Variants of an antibody Fv against the protein C3MJB8

Our target is the protein with UniProt accession C3MJB8, and its sequence is: MRIKNKIKKRIIELIELAYITARKGDLELAREYIKLAEMYSRKGRIKIPLKYKRMFCRKCYTPLITGVTERRRIRSKILIRTCLICNWQRRYVLSRNKGSNKEN

Our starting antibody Fv, numbered sequentially along each chain, is: VH: EVQLLESGGDLVQPGGSLRLSCAASGFTFDDPAMSWVRQAPGKGLEWVSWISGGGWTTEYADSVKGRFTISRDNSQNTLYLQMNSLRVEDTAVYICAREDYDFWYAYYYFDHWGQGTLVTVSS VL: DIQMTQSPSSLSASVGDRVTITCRASQSIMSWLAWFQQKPGKAPKSLIYAASSRQSKVPTQFSGSGSGTDFTLTISSLQPEDFATYYCQQSYSTPYTFGGGTKVEIK

A model of the two together, with the target as the first chain:
């Protein structure tokens, strides 16, 4: 389990680095960091946490920055995210608990 | 219940060093980004530093860059601020803040604040 | 750096009054703006995020509006517990910056 924790930390590091790199405008390097994180995930059989999976386009591996590399549209309890680089879309159905005002 | 408790504030001379801690409880600490914000006596709020949930990326206000280092120990649920080369203008209450994320609208925002710890820099 | 200009710096009002506080960003921050309340000697309390989304357990007299560069916090009917200093803050880019604050005082 210690080896898996080290690999998981590396995966997270690469995805966070990719996001910062993309915000600085270097999308090519950012995609390479995501591809490397995906490779570590596959080889190590380690799931990327959902928070980080949602940070990049699953088709072209571009980090998704709202208003820059992605567009969001909300219609009838469905969130549609569109990658502006490759036009890949993903849909999210808002649950009743997720649609409420973030309880706490 | 989310709780953030700062400690380590003290009286120090200019040029001195301090390390602040923020003990966190009531949430999964390694998920959210964290910040330090300071408030000089009788003044408004000033953002100092930010660290990502994983701890791999950091940002600093220009006024502290090169002198302060933010870090976190996710195994101990603790956020740190190492402050070196302290100046009189660093005198403030230092407050840790938790950032939350609204996935639906893609917004990051501070949702919880600690009580703060006072740092006084004077001769 | 994105400058946040908040006005007025202070105001006097009575219980029941409608209070409007404005915040202007030096460049577009889309809707990445938050509002905080702070009472003397206390930690800030988060009221509004994303310009208009009320935090949980924040009373309904508080509302936020605006996008781009111009934002407004409105207290529709001022309550005794609402006398405090209010801050806006942009979270669009680091360094995160705050407005100078608006002190709401009892008349």
């Amino acid at each position: 389990m210690r080896i898996k924790n080290k690999i998981k930390k590396r995966i997270i590091e690469l995805i966070e680095l990719a996001y910062i790199t993309a915000r600085k405008g270097d999308l090519e390097l950012a995609r390479e960091y995501i591809k490397l994180a995906e490779m570590y995930s596959r080889k190590g059989r380690i799931k990327i946490p959902l928070k980080y999976k949602r940070m990049f386009c699953r088709k072209c591996y571009t980090p998704l920055i709202t208003g820059v590399t992605e567009r969001r549209r909300i219609r009838s309890k469905i969130l549609i995210r569109t990658c502006l680089i490759c036009n890949w879309q993903r849909r999210y159905v808002l649950s009743r608990n997720k649609g409420s005002n973030k309880e706490n | 219940e989310v709780q953030l408790l700062e400690s380590g504030g003290d009286l120090v001379q200019p040029g001195g060093s301090l390390r602040l801690s923020c003990a966190a409880s009531g949430f999964t600490f390694d998920d959210p980004a964290m910040s330090w914000v300071r408030q000089a006596p009788g003044k408004g709020l000033e953002w100092v530093s930010w660290i990502s949930g994983g701890g791999w990326t950091t940002e600093y206000a220009d006024s502290v860059k090169g002198r302060f280092t933010i870090s976190r120990d996710n195994s101990q649920n603790t956020l740190y601020l190492q402050m070196n080369s302290l100046r009189v203008e660093d005198t403030a209450v230092y407050i840790c803040a938790r950032e939350d994320y609204d996935f639906w609208y893609a917004y990051y925002y501070f949702d919880h604040w600690g009580q703060g710890t006072l740092v006084t820099v004077s001769s | 750096d994105i400058q946040m200009t908040q006005s007025p710096s202070s105001l006097s009002a009575s219980v029941g009054d409608r209070v409007t506080i404005t915040c202007r960003a030096s460049q577009s921050i889309m809707s990445w703006l938050a509002w905080f309340q702070q009472k003397p000697g206390k930690a800030p309390k988060s009221l509004i995020y994303a310009a208009s989304s009320r935090q949980s357990k924040v009373p309904t007299q508080f509302s936020g509006s605006g996008s781009g560069t111009d934002f407004t916090l409105t207290i529709s009917s001022l309550q005794p517990e609402d006398f405090a200093t209010y801050y806006c803050q942009q979270s669009y880019s680091t360094p995160y910056t705050f407005g100078g604050g608006t002190k709401v005082e009892i008349k």

Every structure and every effect on binding here is a computed prediction, not a measurement.

We begin with heavy-chain P32Q. The starting design cannot be placed on the target with any confidence, so we cannot say what the proline touches. The P32Q variant is predicted to lose affinity for the target. Its placement is also uncertain, which leaves no contacts to explain the result. The starting design remains our template, the best design so far, on which each new mutant is built.

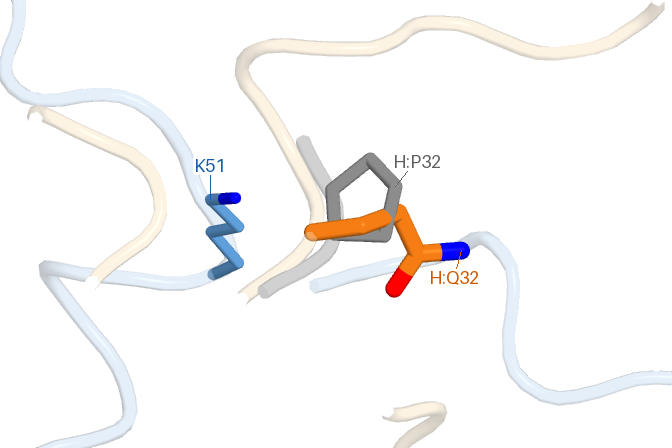
Heavy-chain P32Q is shown with target K51, with the old side chain in gray, the new one in orange and the target in blue. The close-ups each come from a single predicted structure, whose polar contacts are dashed; the text counts only contacts that most of the models share.

Now take heavy-chain A106G, where again we have no reliable contacts for the old residue. Under this mutation, the modelled interface becomes far stronger. The antibody settles into a definite position, and the glycine backbone forms a hydrogen bond to target T66. Glycine has no side chain and allows backbone angles that other residues resist, so it probably lets the loop fit against the target. A106G goes into the template.

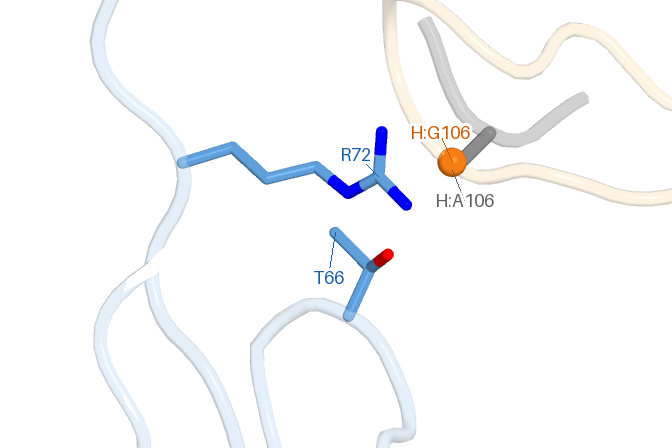
Heavy-chain A106G is shown with target T66 and R72.

The next mutant is heavy-chain S52A/F103Y. The serine hydrogen-bonds to target E16, while the phenylalanine lies against target R54, L79, R81 and Y92 and makes a backbone hydrogen bond to target R72. For S52A/F103Y, predicted binding is lower. Alanine still touches target E16 but cannot keep the serine's bond, although the backbone of heavy-chain G54 picks one up. Tyrosine keeps the backbone bond and loses the packing, and neighboring heavy-chain W104 loses contacts with target R72 and L79. Removing a useful hydroxyl could be to blame, as could adding one to a snugly fitted ring, and we cannot separate the two. We keep neither.

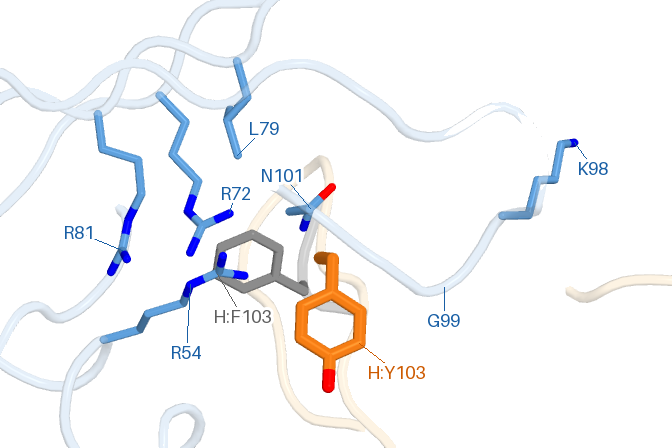
Heavy-chain F103Y is shown with target residues including R54, R72, L79 and R81.

We turn to light-chain M30F, in the first light-chain binding loop, where methionine rests on target G67. The M30F variant is expected to gain affinity. The phenylalanine sits against target V68 instead, and a rigid, nonpolar ring plausibly suits that valine. Elsewhere, heavy-chain E59 meets target I20 and light-chain Y92 meets target R23, while heavy-chain W104 leaves target L79, so a small overall shift may contribute. We carry M30F forward.

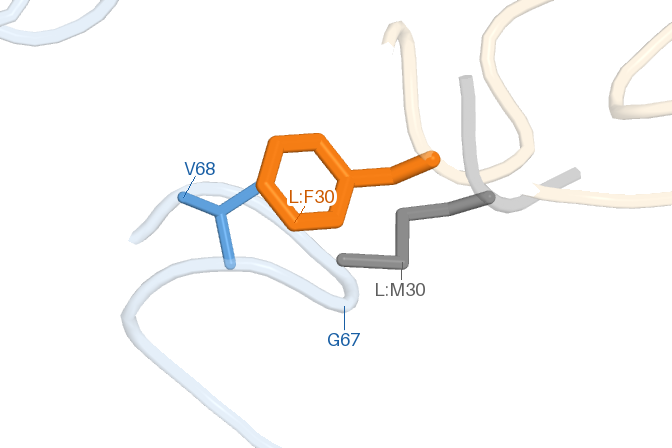
Light-chain M30F is shown with target G67 and V68.

Heavy-chain Y105N replaces a tyrosine that leans on target I74 with a small amide. Under Y105N, the computed interface becomes neither stronger nor weaker. The asparagine only grazes target T66 and R72. Heavy-chain W104 gains packing against target L79 and Y92, while other contacts go, including the backbone hydrogen bond from heavy-chain D31 to target K51. Gains and losses may simply cancel, and the template is unchanged.

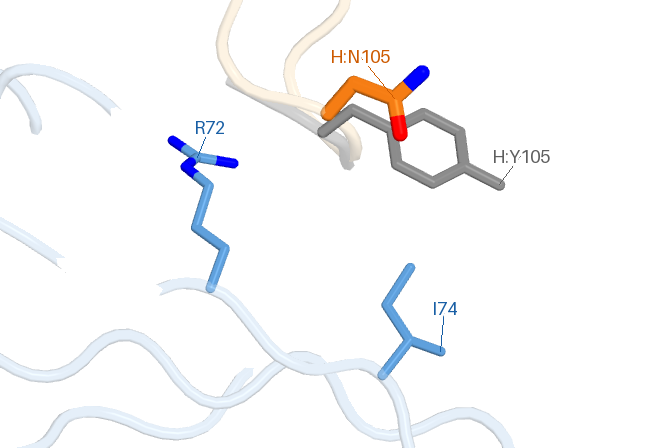
Heavy-chain Y105N is shown with target R72 and I74.

Consider heavy-chain W56A, which removes a tryptophan lying across K9 and E13 on a target helix. For W56A, predicted binding is steady. Alanine still reaches target E13, though not K9, and contacts shift elsewhere, with some appearing near the target's C-terminus. Either the large ring adds little or those new contacts make up for it. The template keeps its tryptophan.

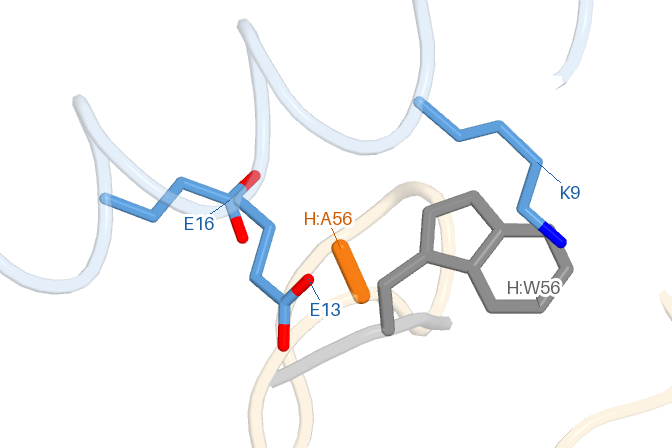
Heavy-chain W56A is shown with target K9, E13 and E16.

With heavy-chain Y105L, the tyrosine on target I74 gives way to a branched, nonpolar side chain. This variant is predicted to keep about the affinity of the template. Leucine does not take over the contact with the isoleucine and merely brushes target T66 and R72, while heavy-chain W104 trades target I74 for L79. Being hydrophobic is apparently not enough to improve this position, and we leave the mutation aside.

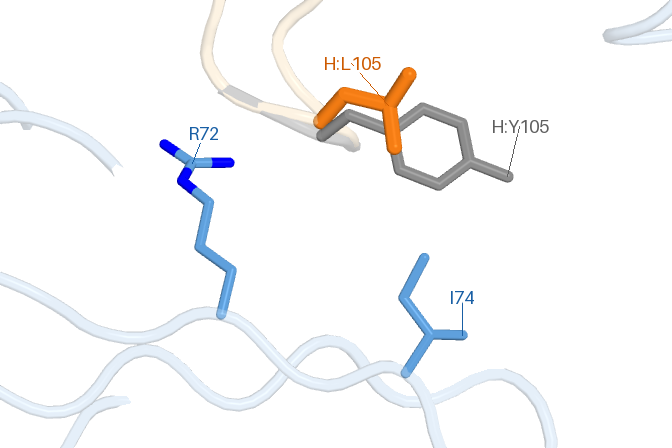
Heavy-chain Y105L is shown with target R72 and I74.

Heavy-chain Y105Q puts a flexible, polar side chain in place of the same ring on target I74. Under Y105Q, the modelled interface is about as strong as before. Glutamine too makes only glancing contact with target T66 and R72, and heavy-chain F103 gains target L94 while losing R81. With asparagine, leucine and glutamine all faring like tyrosine, we can infer that this side chain carries little of the interface. The template stays as it is.

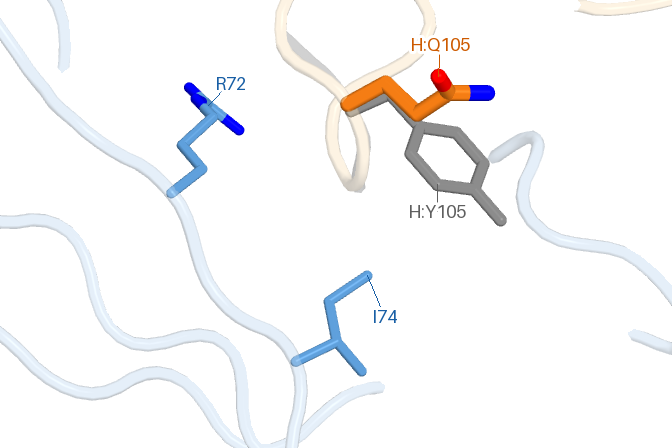
Heavy-chain Y105Q is shown with target R72 and I74.

Next comes heavy-chain G54S, at a glycine that has no consistent contact with the target. For G54S, predicted binding is higher. The serine forms a hydrogen bond to target E16, the helix glutamate that heavy-chain S52 also engages. A carboxylate can accept several hydrogen bonds at once, so an extra donor is the likely benefit, even though light-chain Y92 stops packing against target R23. G54S joins the template.

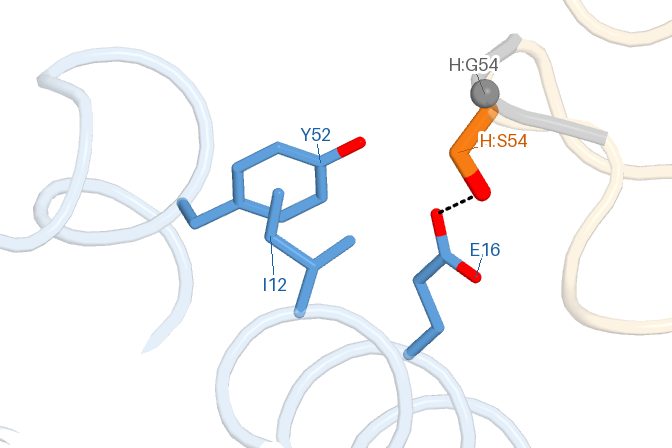
Heavy-chain G54S is shown with target I12, E16 and Y52.

In this template, heavy-chain W56 covers target K9, I12 and E13, and the mutation is W56H. The W56H variant is expected to match the template's affinity. The smaller ring holds on to target K9 and I12 but lets go of E13. The heavy chain gains contacts with target I20, S100 and N101, and the light chain loses some with target T66 and V68. It looks like an even trade, and we do not adopt it.

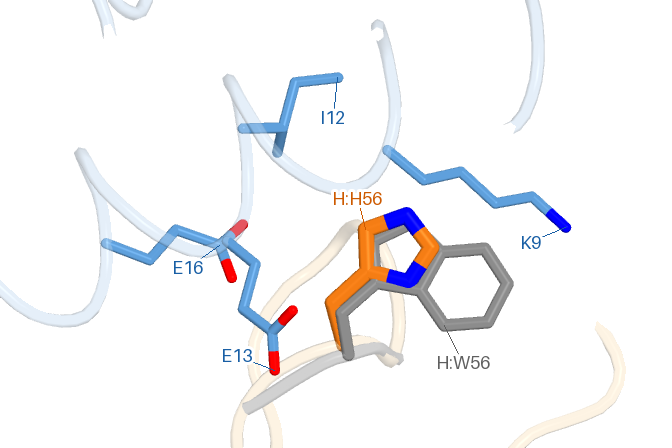
Heavy-chain W56H is shown with target K9, I12, E13 and E16.

Heavy-chain W56Y swaps that same tryptophan, on target K9, I12 and E13, for tyrosine. Under W56Y, the predicted interface becomes slightly stronger. Tyrosine touches the same residues, and light-chain Y92 regains its packing against target R23. The ring may fit the helix a little more comfortably, but its own contacts do not explain the difference, and recall that even alanine is tolerated here. We take W56Y into the template.

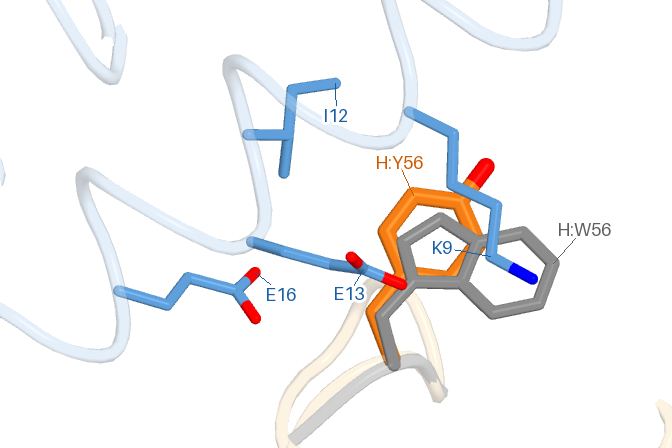
Heavy-chain W56Y is shown with target K9, I12, E13 and E16.

Now look at heavy-chain G106E, which puts an acidic side chain where the glycine backbone bonds to target T66. For G106E, computed binding is lower. The backbone bond survives, and the glutamate even forms salt bridges with target R72 and R81. However, it also comes close to the negative charge of target E70, and heavy-chain Y101 loses its hydrogen bond to target R72. Repulsion may play a part, but uncharged alanine also does poorly here, which suggests a need for glycine's small size or flexibility. We keep the glycine.

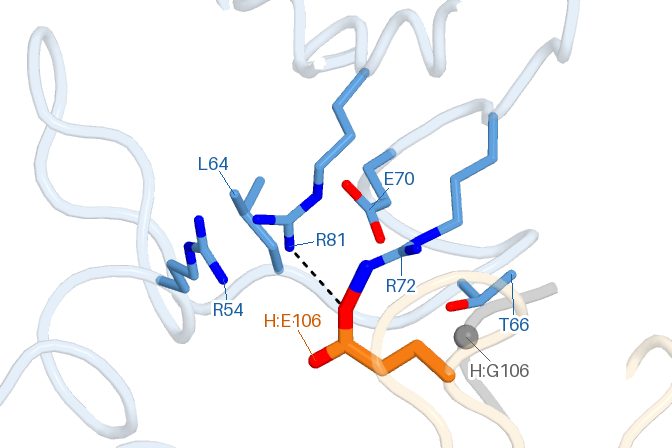
Heavy-chain G106E is shown with target residues including T66, E70, R72 and R81.

One position along, heavy-chain Y107N changes a tyrosine that rests against target T66. The Y107N variant is predicted to lose affinity. Asparagine hardly reaches the threonine, and new contacts from heavy-chain D100 and Y101 to target K102 do not make up the difference. The broad ring probably covers this target loop in a way that a short amide cannot, so the tyrosine stays.

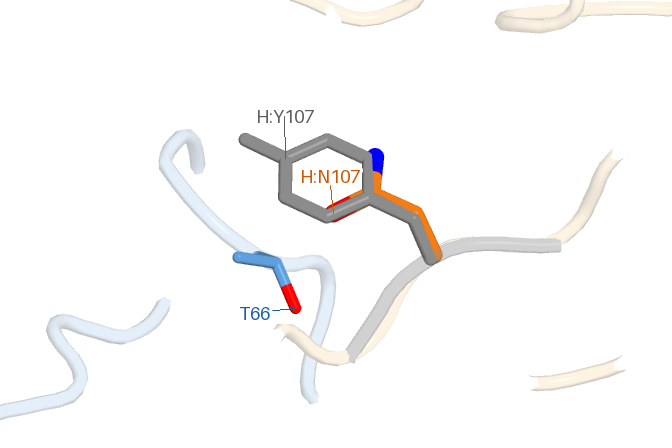
Heavy-chain Y107N is shown with target T66.

Light-chain F30Q exchanges the ring on target V68 for a polar amide. Under F30Q, the modelled interface becomes neither stronger nor weaker. Glutamine lies against target G67 and hydrogen-bonds to its backbone, while some contacts shift elsewhere. That bond may stand in for the lost nonpolar packing, giving another way to hold the same loop. The template retains phenylalanine.

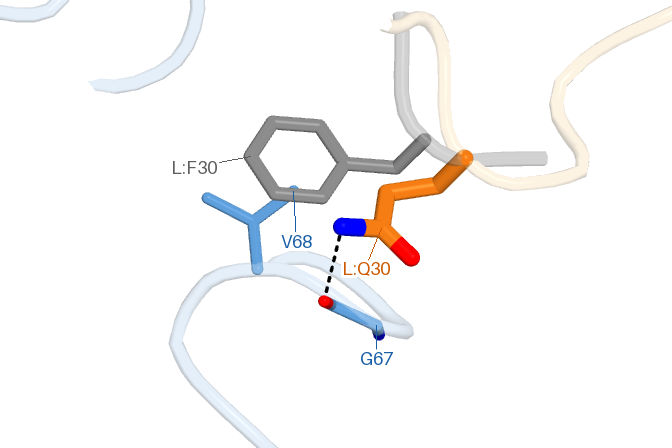
Light-chain F30Q is shown with target G67 and V68.

The best design of the series therefore carries heavy-chain G54S/W56Y/A106G and light-chain M30F. It is predicted to bind far better than the start, with a confidently modelled interface, and its sequence is: VH: EVQLLESGGDLVQPGGSLRLSCAASGFTFDDPAMSWVRQAPGKGLEWVSWISGSGYTTEYADSVKGRFTISRDNSQNTLYLQMNSLRVEDTAVYICAREDYDFWYGYYYFDHWGQGTLVTVSS VL: DIQMTQSPSSLSASVGDRVTITCRASQSIFSWLAWFQQKPGKAPKSLIYAASSRQSKVPTQFSGSGSGTDFTLTISSLQPEDFATYYCQQSYSTPYTFGGGTKVEIK

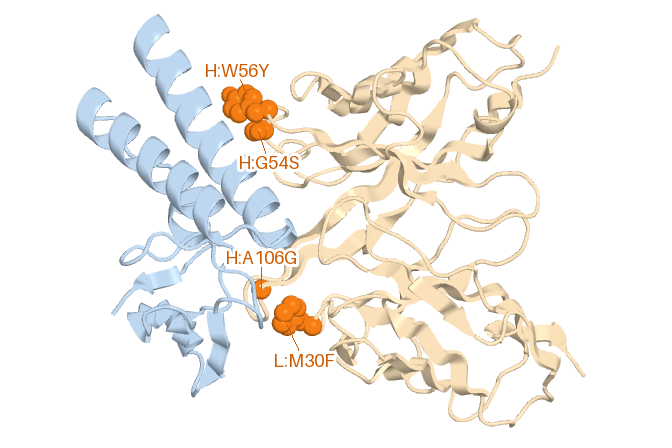
The whole final complex is shown with the target in pale blue, the antibody in pale orange and the side chains that differ from the start as orange spheres.

So what does this target want from a binder? At the target loop from I65 to V68, the predictions favor glycine at heavy-chain 106 above all, with its backbone bonded to target T66. Around it they favor aromatic cover from heavy-chain Y107, and either phenylalanine or glutamine at light-chain 30. Light-chain W32 also holds this loop in the model.

On the helix bearing target E16, they favor small hydrogen-bond donors, with heavy-chain S52, S54 and T57 all engaging that glutamate, although only S54 is tested alone. Tyrosine has a slight edge at heavy-chain 56, an otherwise tolerant position. Farther along the helix, the model puts heavy-chain W50 and Y108 on target I20 and Y19, and pairs heavy-chain E59 with target K24. Against the target's strands it uses the large rings of heavy-chain F103 and W104 and a hydrogen bond from heavy-chain Y101 to target R72, whereas heavy-chain 105 accepts every replacement we have seen.

The predictions disfavor alanine or glutamate at heavy-chain 106, asparagine at heavy-chain 107 and the heavy-chain pair S52A/F103Y, along with heavy-chain P32Q on less certain ground. They favor preserving the close fit around target T66, even over a mutation that offers new salt bridges.